Tuning a nanobody against a Rhizobium DUF982 protein

The starting design was a 124-residue nanobody whose three binding loops, CDR1 to CDR3, lay against a largely helical face of a DUF982 domain-containing protein from Rhizobium. All structures and outcomes here are computed predictions, not measurements.

Target: MFRYNSRDFQTVLLVFNGTTLKIRTLVDAAEALLSQWPDEDGEEYVVAVKKCLDAIMGVAPANQARQALVAAAKEAGMRVISLAHDAEAGLDHEQNAA

Starting nanobody: QVQLQESGGGLVQPGGSLRLSCAASGRTSSIKVMGWFRQAPGKGREFVASIIIVVDNIDYTDSVKGRFTISRDNAKNTMYLQMNNLKPEDTATYYCARISFYDLVSGDYGKAHWGQGTQVTVSS

Co-folded model of the target and the binder:
Amino acid sequence: MFRYNSRDFQTVLLVFNGTTLKIRTLVDAAEALLSQWPDEDGEEYVVAVKKCLDAIMGVAPANQARQALVAAAKEAGMRVISLAHDAEAGLDHEQNAA
Amino acid sequence: QVQLQESGGGLVQPGGSLRLSCAASGRTSSIKVMGWFRQAPGKGREFVASIIIVVDNIDYTDSVKGRFTISRDNAKNTMYLQMNNLKPEDTATYYCARISFYDLVSGDYGKAHWGQGTQVTVSS
């Protein structure tokens, strides 16, 4: 049985085919890879799944999982956007209204 | 939709072995995480084993470690559970399931997609 061990990492947006995935945690990363990925044949995809699972289990650093996720996203032809940078540049009204 | 069909259950003596099969059909490309569960009479359904298919990441509940082995035949879309050294407490209806990774992490299988179940009885 998996012991839940979610670790935060710097948020990233993955953009493909009009779809945007917001990845805020290791568990978000693993779920995106396992449920929403467009091309599951790549070498980087398999590496990313393994690195995310290792990080969730606490046996590898979260930043290595994020780097592997970004590599898999590029392999799959996705655009990768750092949410903290792009989100603050693009979001002014709704953040203030909250 | 995905359909799951278990088989291979039966009556065995303590110490015996059985091999359960779970054949998947339908939209099998959507299956990323699968598990074996069991339910004894009057009890809730409990986790036995899981596999995250793309990386062969396998986990077992403690009471079956070393006795049960999960495996797959990708060409047949079939998952197996080899059960060795069976004990009376292993008596249950065994279910295979397609689950999400979130289900596996939370331990909440309310949205799982279940097979019909196969009976395993371990008795003298």
């Amino acid at each position: 049985m998996f012991r839940y061990n979610s670790r935060d990492f710097q948020t990233v947006l993955l953009v493909f085919n009009g779809t945007t995935l917001k990845i805020r945690t290791l568990v978000d990363a693993a779920e995106a890879l396992l449920s929403q990925w467009p091309d599951e044949d790549g070498e980087e995809y398999v590496v990313a799944v393994k690195k995310c699972l290792d990080a969730i289990m606490g046996v590898a650093p979260a930043n290595q999982a994020r780097q592997a996720l970004v590599a898999a996203a590029k392999e799959a032809g996705m655009r990768v956007i750092s949410l903290a940078h792009d989100a603050e540049a693009g979001l002014d009204h709704e953040q203030n209204a909250a | 939709q995905v359909q799951l069909q278990e088989s291979g259950g039966g009556l065995v003596q303590p110490g015996g072995s059985l091999r359960l099969s779970c054949a998947a059909s339908g939209r099998t490309s959507s299956i990323k995480v699968m598990g074996w569960f069991r339910q004894a009479p009057g009890k809730g359904r409990e986790f036995v084993a899981s596999i995250i298919i793309v990386v062969d990441n396998i986990d077992y509940t403690d009471s079956v470690k070393g006795r049960f082995t999960i495996s797959r035949d990708n060409a047949k879309n079939t998952m197996y559970l080899q059960m060795n050294n069976l004990k009376p407490e292993d008596t249950a209806t065994y279910y295979c399931a397609r689950i999400s990774f979130y289900d596996l992490v939370s331990g909440d299988y309310g949205k799982a997609h279940w097979g019909q179940g196969t009976q395993v009885t371990v008795s003298s």

Numbering runs sequentially along each chain, without an antibody scheme. Nanobody F101 sat among the target's V27, A30, L34, L53 and I56, while CDR2 covered target Y45, V49 and L53. A script chose the mutations, applying each set to the best design so far, the template.

The first candidate combined D59L in CDR2 with L104E in CDR3. D59 had hydrogen-bonded to the backbone of target M1, and L104 had rested on target F2. Predicted affinity fell sharply, with no reliable binding arrangement. Losing a hydrogen bond or charging a hydrophobic position could have been responsible.

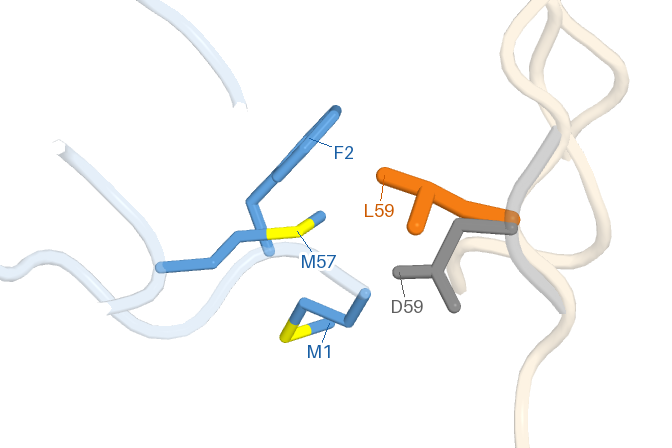
D59L overlaid on the template pose near target M1, F2 and M57, with the old side chain gray, the new one orange and target residues blue. The close-ups each come from a single predicted structure, whose polar contacts are dashed; the text counts only contacts that most of the models share.

Y102R changed a CDR3 tyrosine that lay against target V27 and E31 and hydrogen-bonded to D28. Predicted affinity increased, and this became the template. Arginine kept the packing and a backbone hydrogen bond to E31 while forming a salt bridge with D28, so its positive charge probably suited this acidic patch.

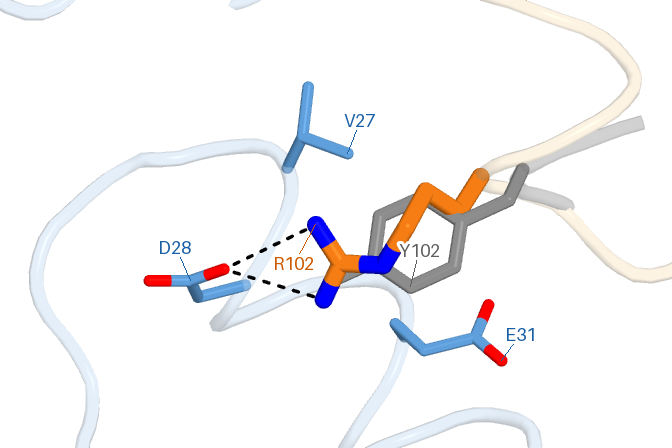
Y102R beside target V27, D28 and E31.

V55I enlarged a CDR2 valine touching target V49 and K50. Predicted affinity decreased. Isoleucine met the same residues, so the contacts do not explain the loss.

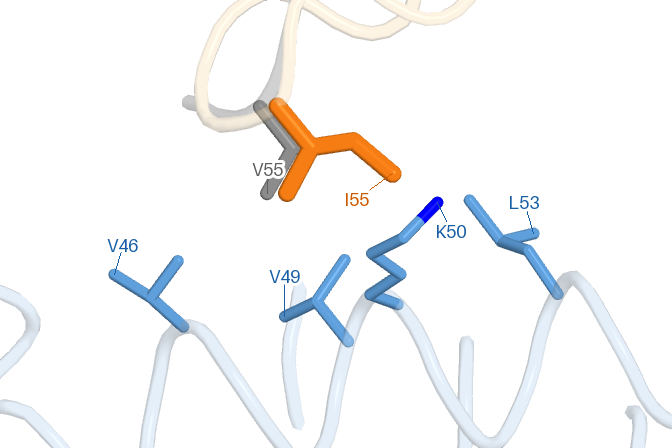
V55I with target V46, V49, K50 and L53.

Next came K32R in CDR1 with F101N. K32 had touched target L34 and formed a salt bridge with E40, while F101 filled the hydrophobic patch. Predicted affinity dropped steeply, and the placement became uncertain. Small, polar asparagine seems the likelier culprit, being a poor substitute for an aromatic ring.

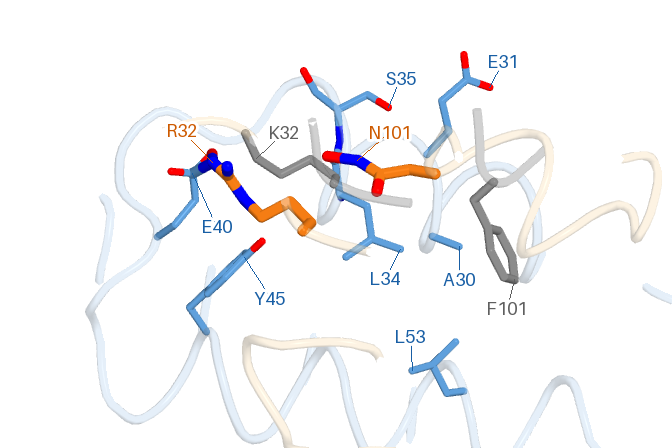
F101N and K32R around target E31, L34, E40 and L53.

R102N replaced the arginine paired with target D28. The result was a decrease in predicted affinity. Asparagine held on to target E31 but lost D28 and V27, suggesting that charge and reach both mattered.

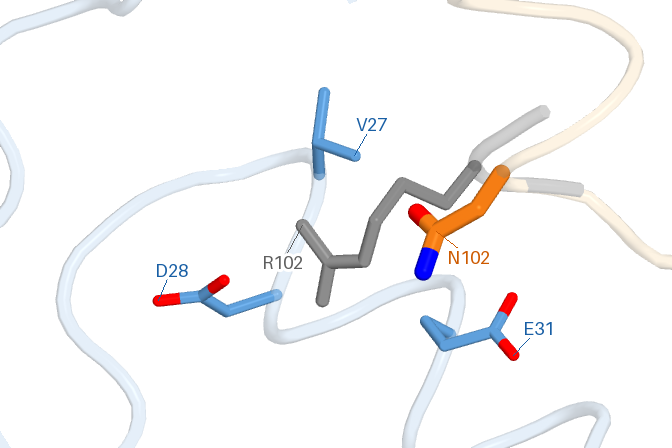
R102N near target V27, D28 and E31.

V54P and R102E together altered a CDR2 valine lying on target Y45 and V49, and the arginine at the acidic patch. Predicted affinity was far lower, with no dependable complex. Proline may have distorted the loop, and glutamate may have been repelled by the target's acids.

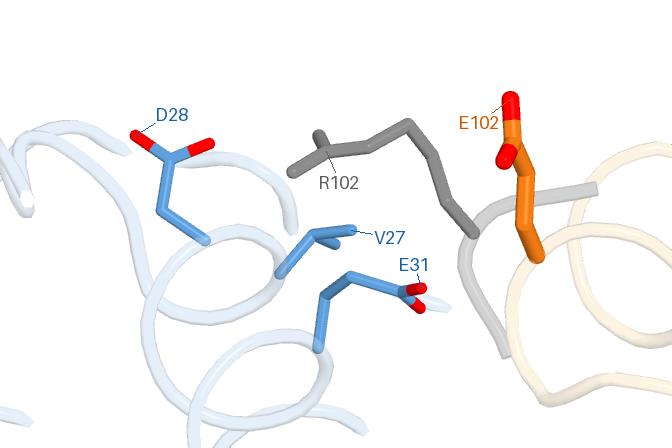
R102E with target V27, D28 and E31.

Another candidate joined R102E to S29R and N57L. Nanobody S29 had no stable partner, N57 touched target L53, and R102 bridged to D28. Predicted affinity went down. L57 reached target F2 as well as L53, and R29 grazed E40, but E102 sat close to the like-charged E31, a plausible penalty. Nanobody V54 also lost target Y45, and F101 lost its backbone hydrogen bond to E31.

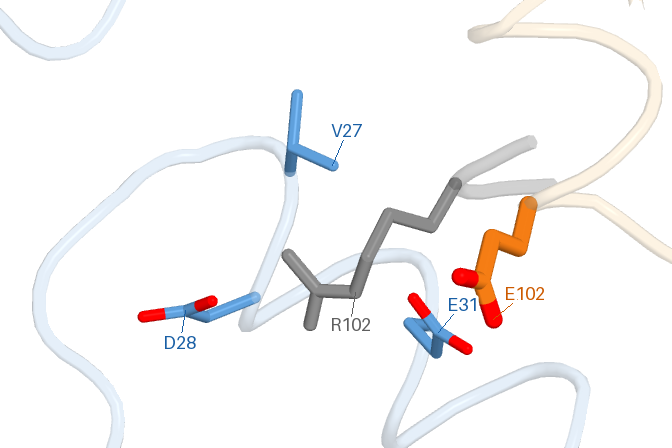
R102E facing target V27, D28 and E31.

L104E was then tried alone, at a leucine that in this template only brushed target M1. It brought a large decrease in predicted affinity and no trustworthy pose. So faint a contact cannot explain that; perhaps leucine supported CDR3, or the added negative charge was unwelcome.

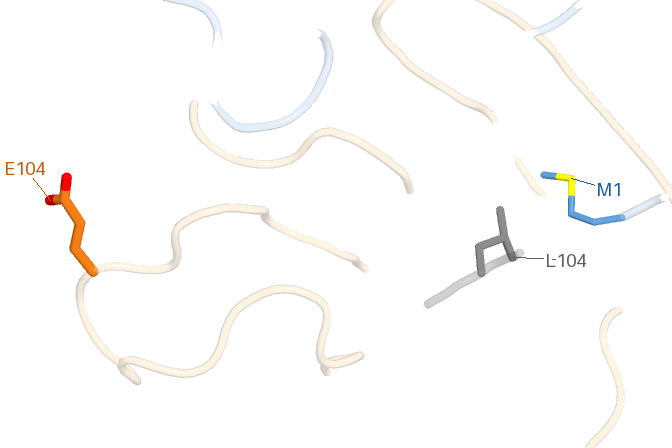
L104E overlaid on the template pose near target M1.

S100P, F101M and L104P reworked CDR3. S100 and L104 had only skimmed target E31 and M1, respectively, while F101 occupied the hydrophobic patch. Predicted affinity plunged, leaving the docking unresolved. Two prolines could have reshaped the loop, and methionine lacks the ring's flat surface.

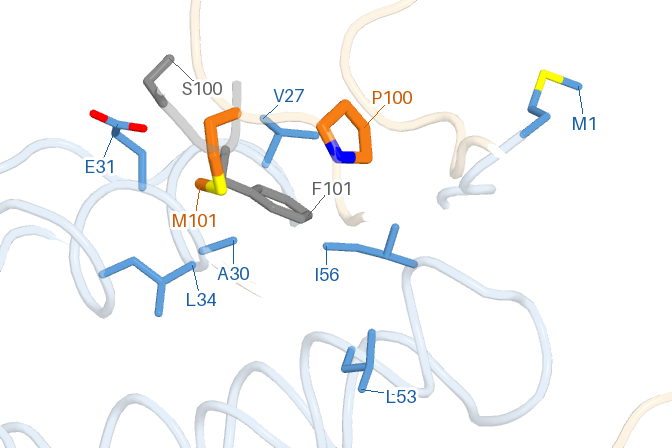
F101M and S100P among target residues including E31, L34, L53 and I56.

K32R was next paired with F101Y, changing the lysine by target L34 and E40 and the ring in the hydrophobic patch. Predicted affinity rose, making this the template. R32 kept both partners, added packing on target W37 and hydrogen-bonded to its backbone. Y101 retained the patch apart from V27, and nanobody V33 now met target L34. Arginine's extra hydrogen-bonding capacity may have helped, though neither mutation was tested alone.

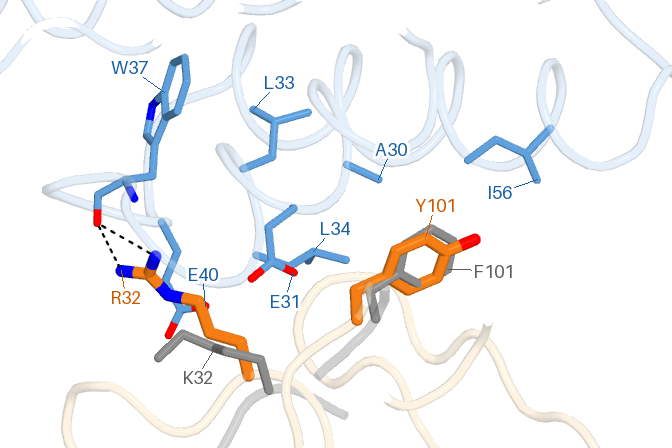
F101Y and K32R with target residues including L34, W37, E40 and I56.

V33I lengthened that CDR1 valine on target L34. Predicted affinity was essentially unchanged, and the template stayed. Isoleucine touched the same leucine, apparently gaining little from its extra carbon.

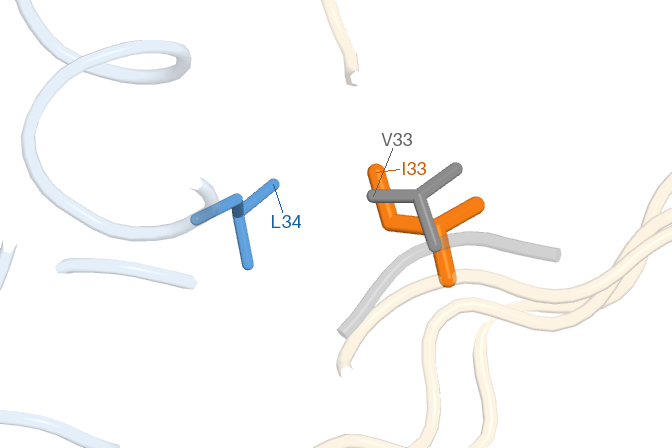
V33I beside target L34.

The next candidate carried R32E, V55Y and V105I. R32 had engaged target L34, W37 and E40, V55 had contacted V49 and K50, and V105 in CDR3 had just reached V27. Predicted affinity decreased greatly, without a credible pose. Reversing the charge beside target E40 is one likely cause, and tyrosine's bulk another.

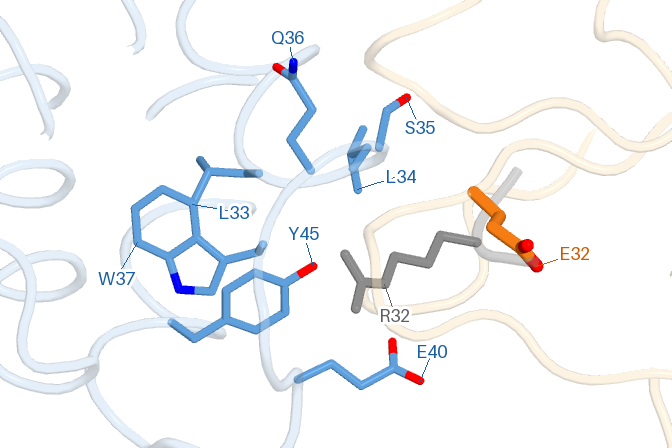
R32E overlaid on the template pose near target L34, W37 and E40.

S100N, R102E and V105M changed the D28-binding arginine and two residues at the fringe, S100 by target E31 and S35, and V105 by V27. A large fall in predicted affinity followed. N100 remained marginal, M105 found no lasting partner, and Y101 lost its backbone hydrogen bond to target E31. E102 gave up the salt bridge and sat near E31, again suggesting repulsion.

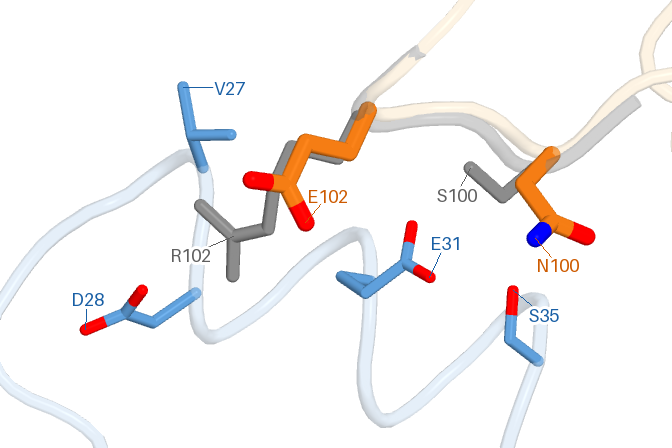
R102E and S100N with target V27, D28, E31 and S35.

R32L and V54L put leucines in place of the arginine at target L34, W37 and E40 and the valine on Y45 and V49. Predicted affinity was much reduced, and no convincing arrangement emerged. Leucine cannot make arginine's polar bonds, and it may have crowded position 54.

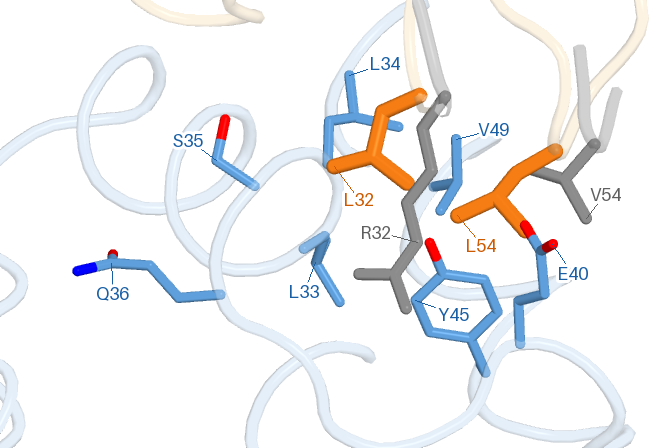
R32L and V54L overlaid on the template pose near target L34, E40, Y45 and V49.

S100R and V105G changed residues in light contact with target E31 and S35, and with V27, respectively. Predicted affinity dropped heavily, with the pose in doubt. The old contacts offer little explanation, though added bulk or glycine's flexibility might have unsettled CDR3.

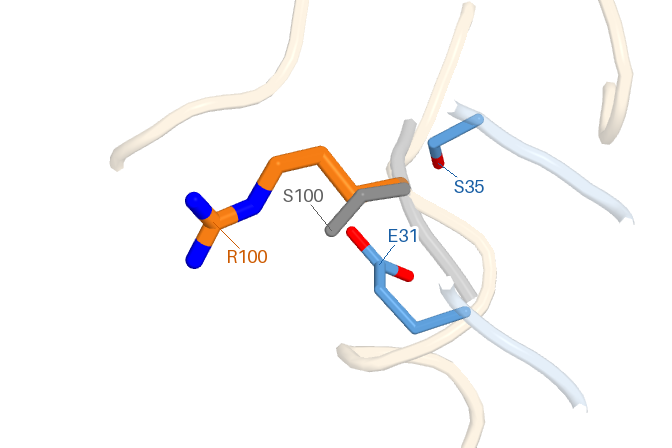
S100R overlaid on the template pose near target E31 and S35.

V33I returned with V55L and D56S. V33 had touched target L34, V55 had touched V49 and K50, and nanobody D56 had no consistent contact. Predicted affinity increased, and the template took all three. Their own partners were unchanged, but R32 gained a hydrogen bond to the backbone of target P38, V54 reached V46, and Y101 reached V27. The R32 salt bridge to target E40 and the N57 contact with L53 disappeared. Since V33I alone was neutral, the CDR2 mutations may have eased the nanobody into a better fit.

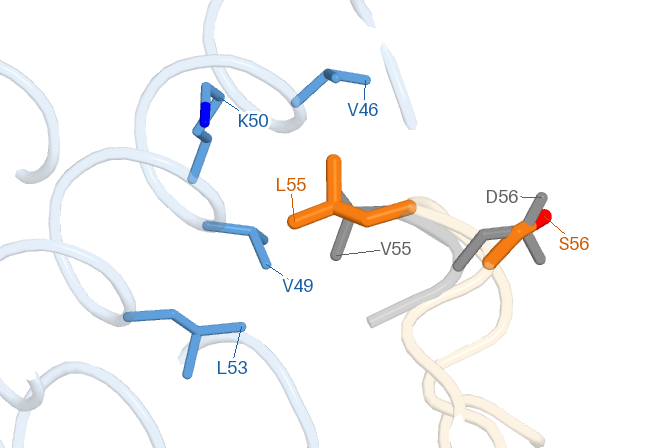
V55L and D56S near target V46, V49, K50 and L53.

R32K, V54P and Y101L altered the arginine bonded to the backbone of target W37 and P38, the valine on Y45, V46 and V49, and the ring in the hydrophobic patch. Predicted affinity sank far below the template's, with no secure placement. Lysine had been workable earlier, so the proline or the lost ring seems more suspect.

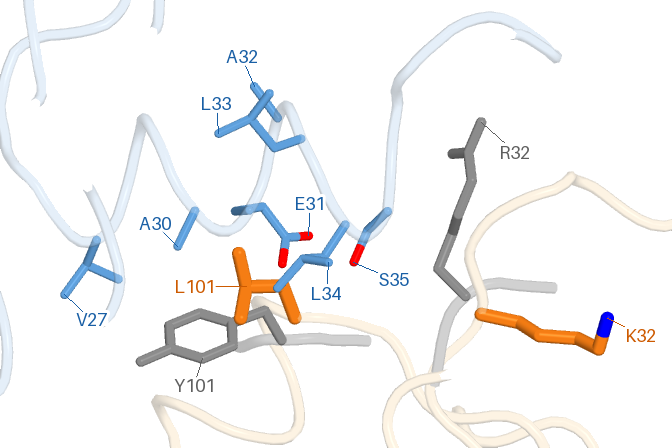
Y101L and R32K overlaid on the template pose near target V27, A30, E31 and L34.

R32I changed only the arginine that lay on target L34 and bonded to the W37 and P38 backbone. Predicted affinity decreased sharply, and the complex could not be modelled with confidence. Short, branched isoleucine has no side-chain hydrogen-bond donor, suggesting that this position needed polar reach as well as packing.

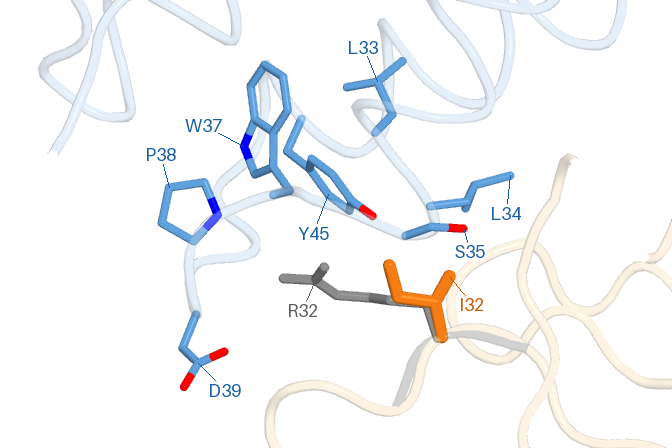
R32I overlaid on the template pose near target L34, W37 and P38.

The best design overall carried K32R, V33I, V55L, D56S, F101Y and Y102R. Its predicted affinity was far above the start's, and its interface was confidently modelled.

Final nanobody: QVQLQESGGGLVQPGGSLRLSCAASGRTSSIRIMGWFRQAPGKGREFVASIIIVLSNIDYTDSVKGRFTISRDNAKNTMYLQMNNLKPEDTATYYCARISYRDLVSGDYGKAHWGQGTQVTVSS

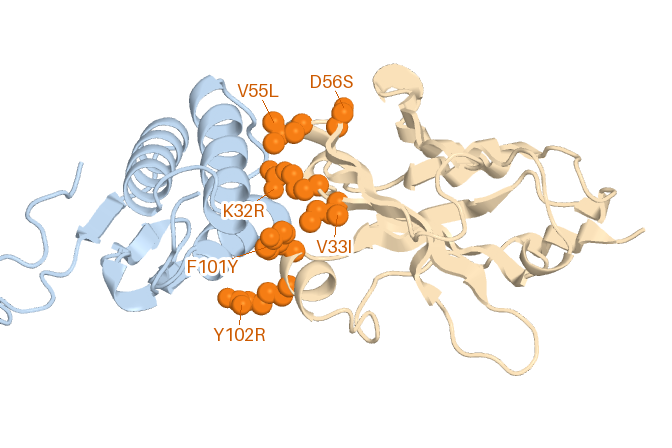
The final complex, with the target pale blue, the nanobody pale orange and the mutated side chains as orange spheres.

Against this target, the predictions favor a hydrophobic center with positive side chains at its edges. At nanobody position 101, they favor an aromatic ring covering target V27, A30, L34, L53 and I56. Arginine suits position 102, beside target D28 and E31, and position 32, where it reaches the W37 and P38 backbone. Aliphatic residues complete the surface: I33 and I52 on target L34, V54 on Y45, V46 and V49, and L55 on V49 and K50. Nanobody S29 adds a hydrogen bond to target D39.

The predictions argue against isoleucine at 32 or 55, asparagine at 102, and glutamate at 104. Candidates with acids at 32 or 102, prolines in the loops, or no ring at 101 also lost predicted affinity, although those changes always came with other mutations.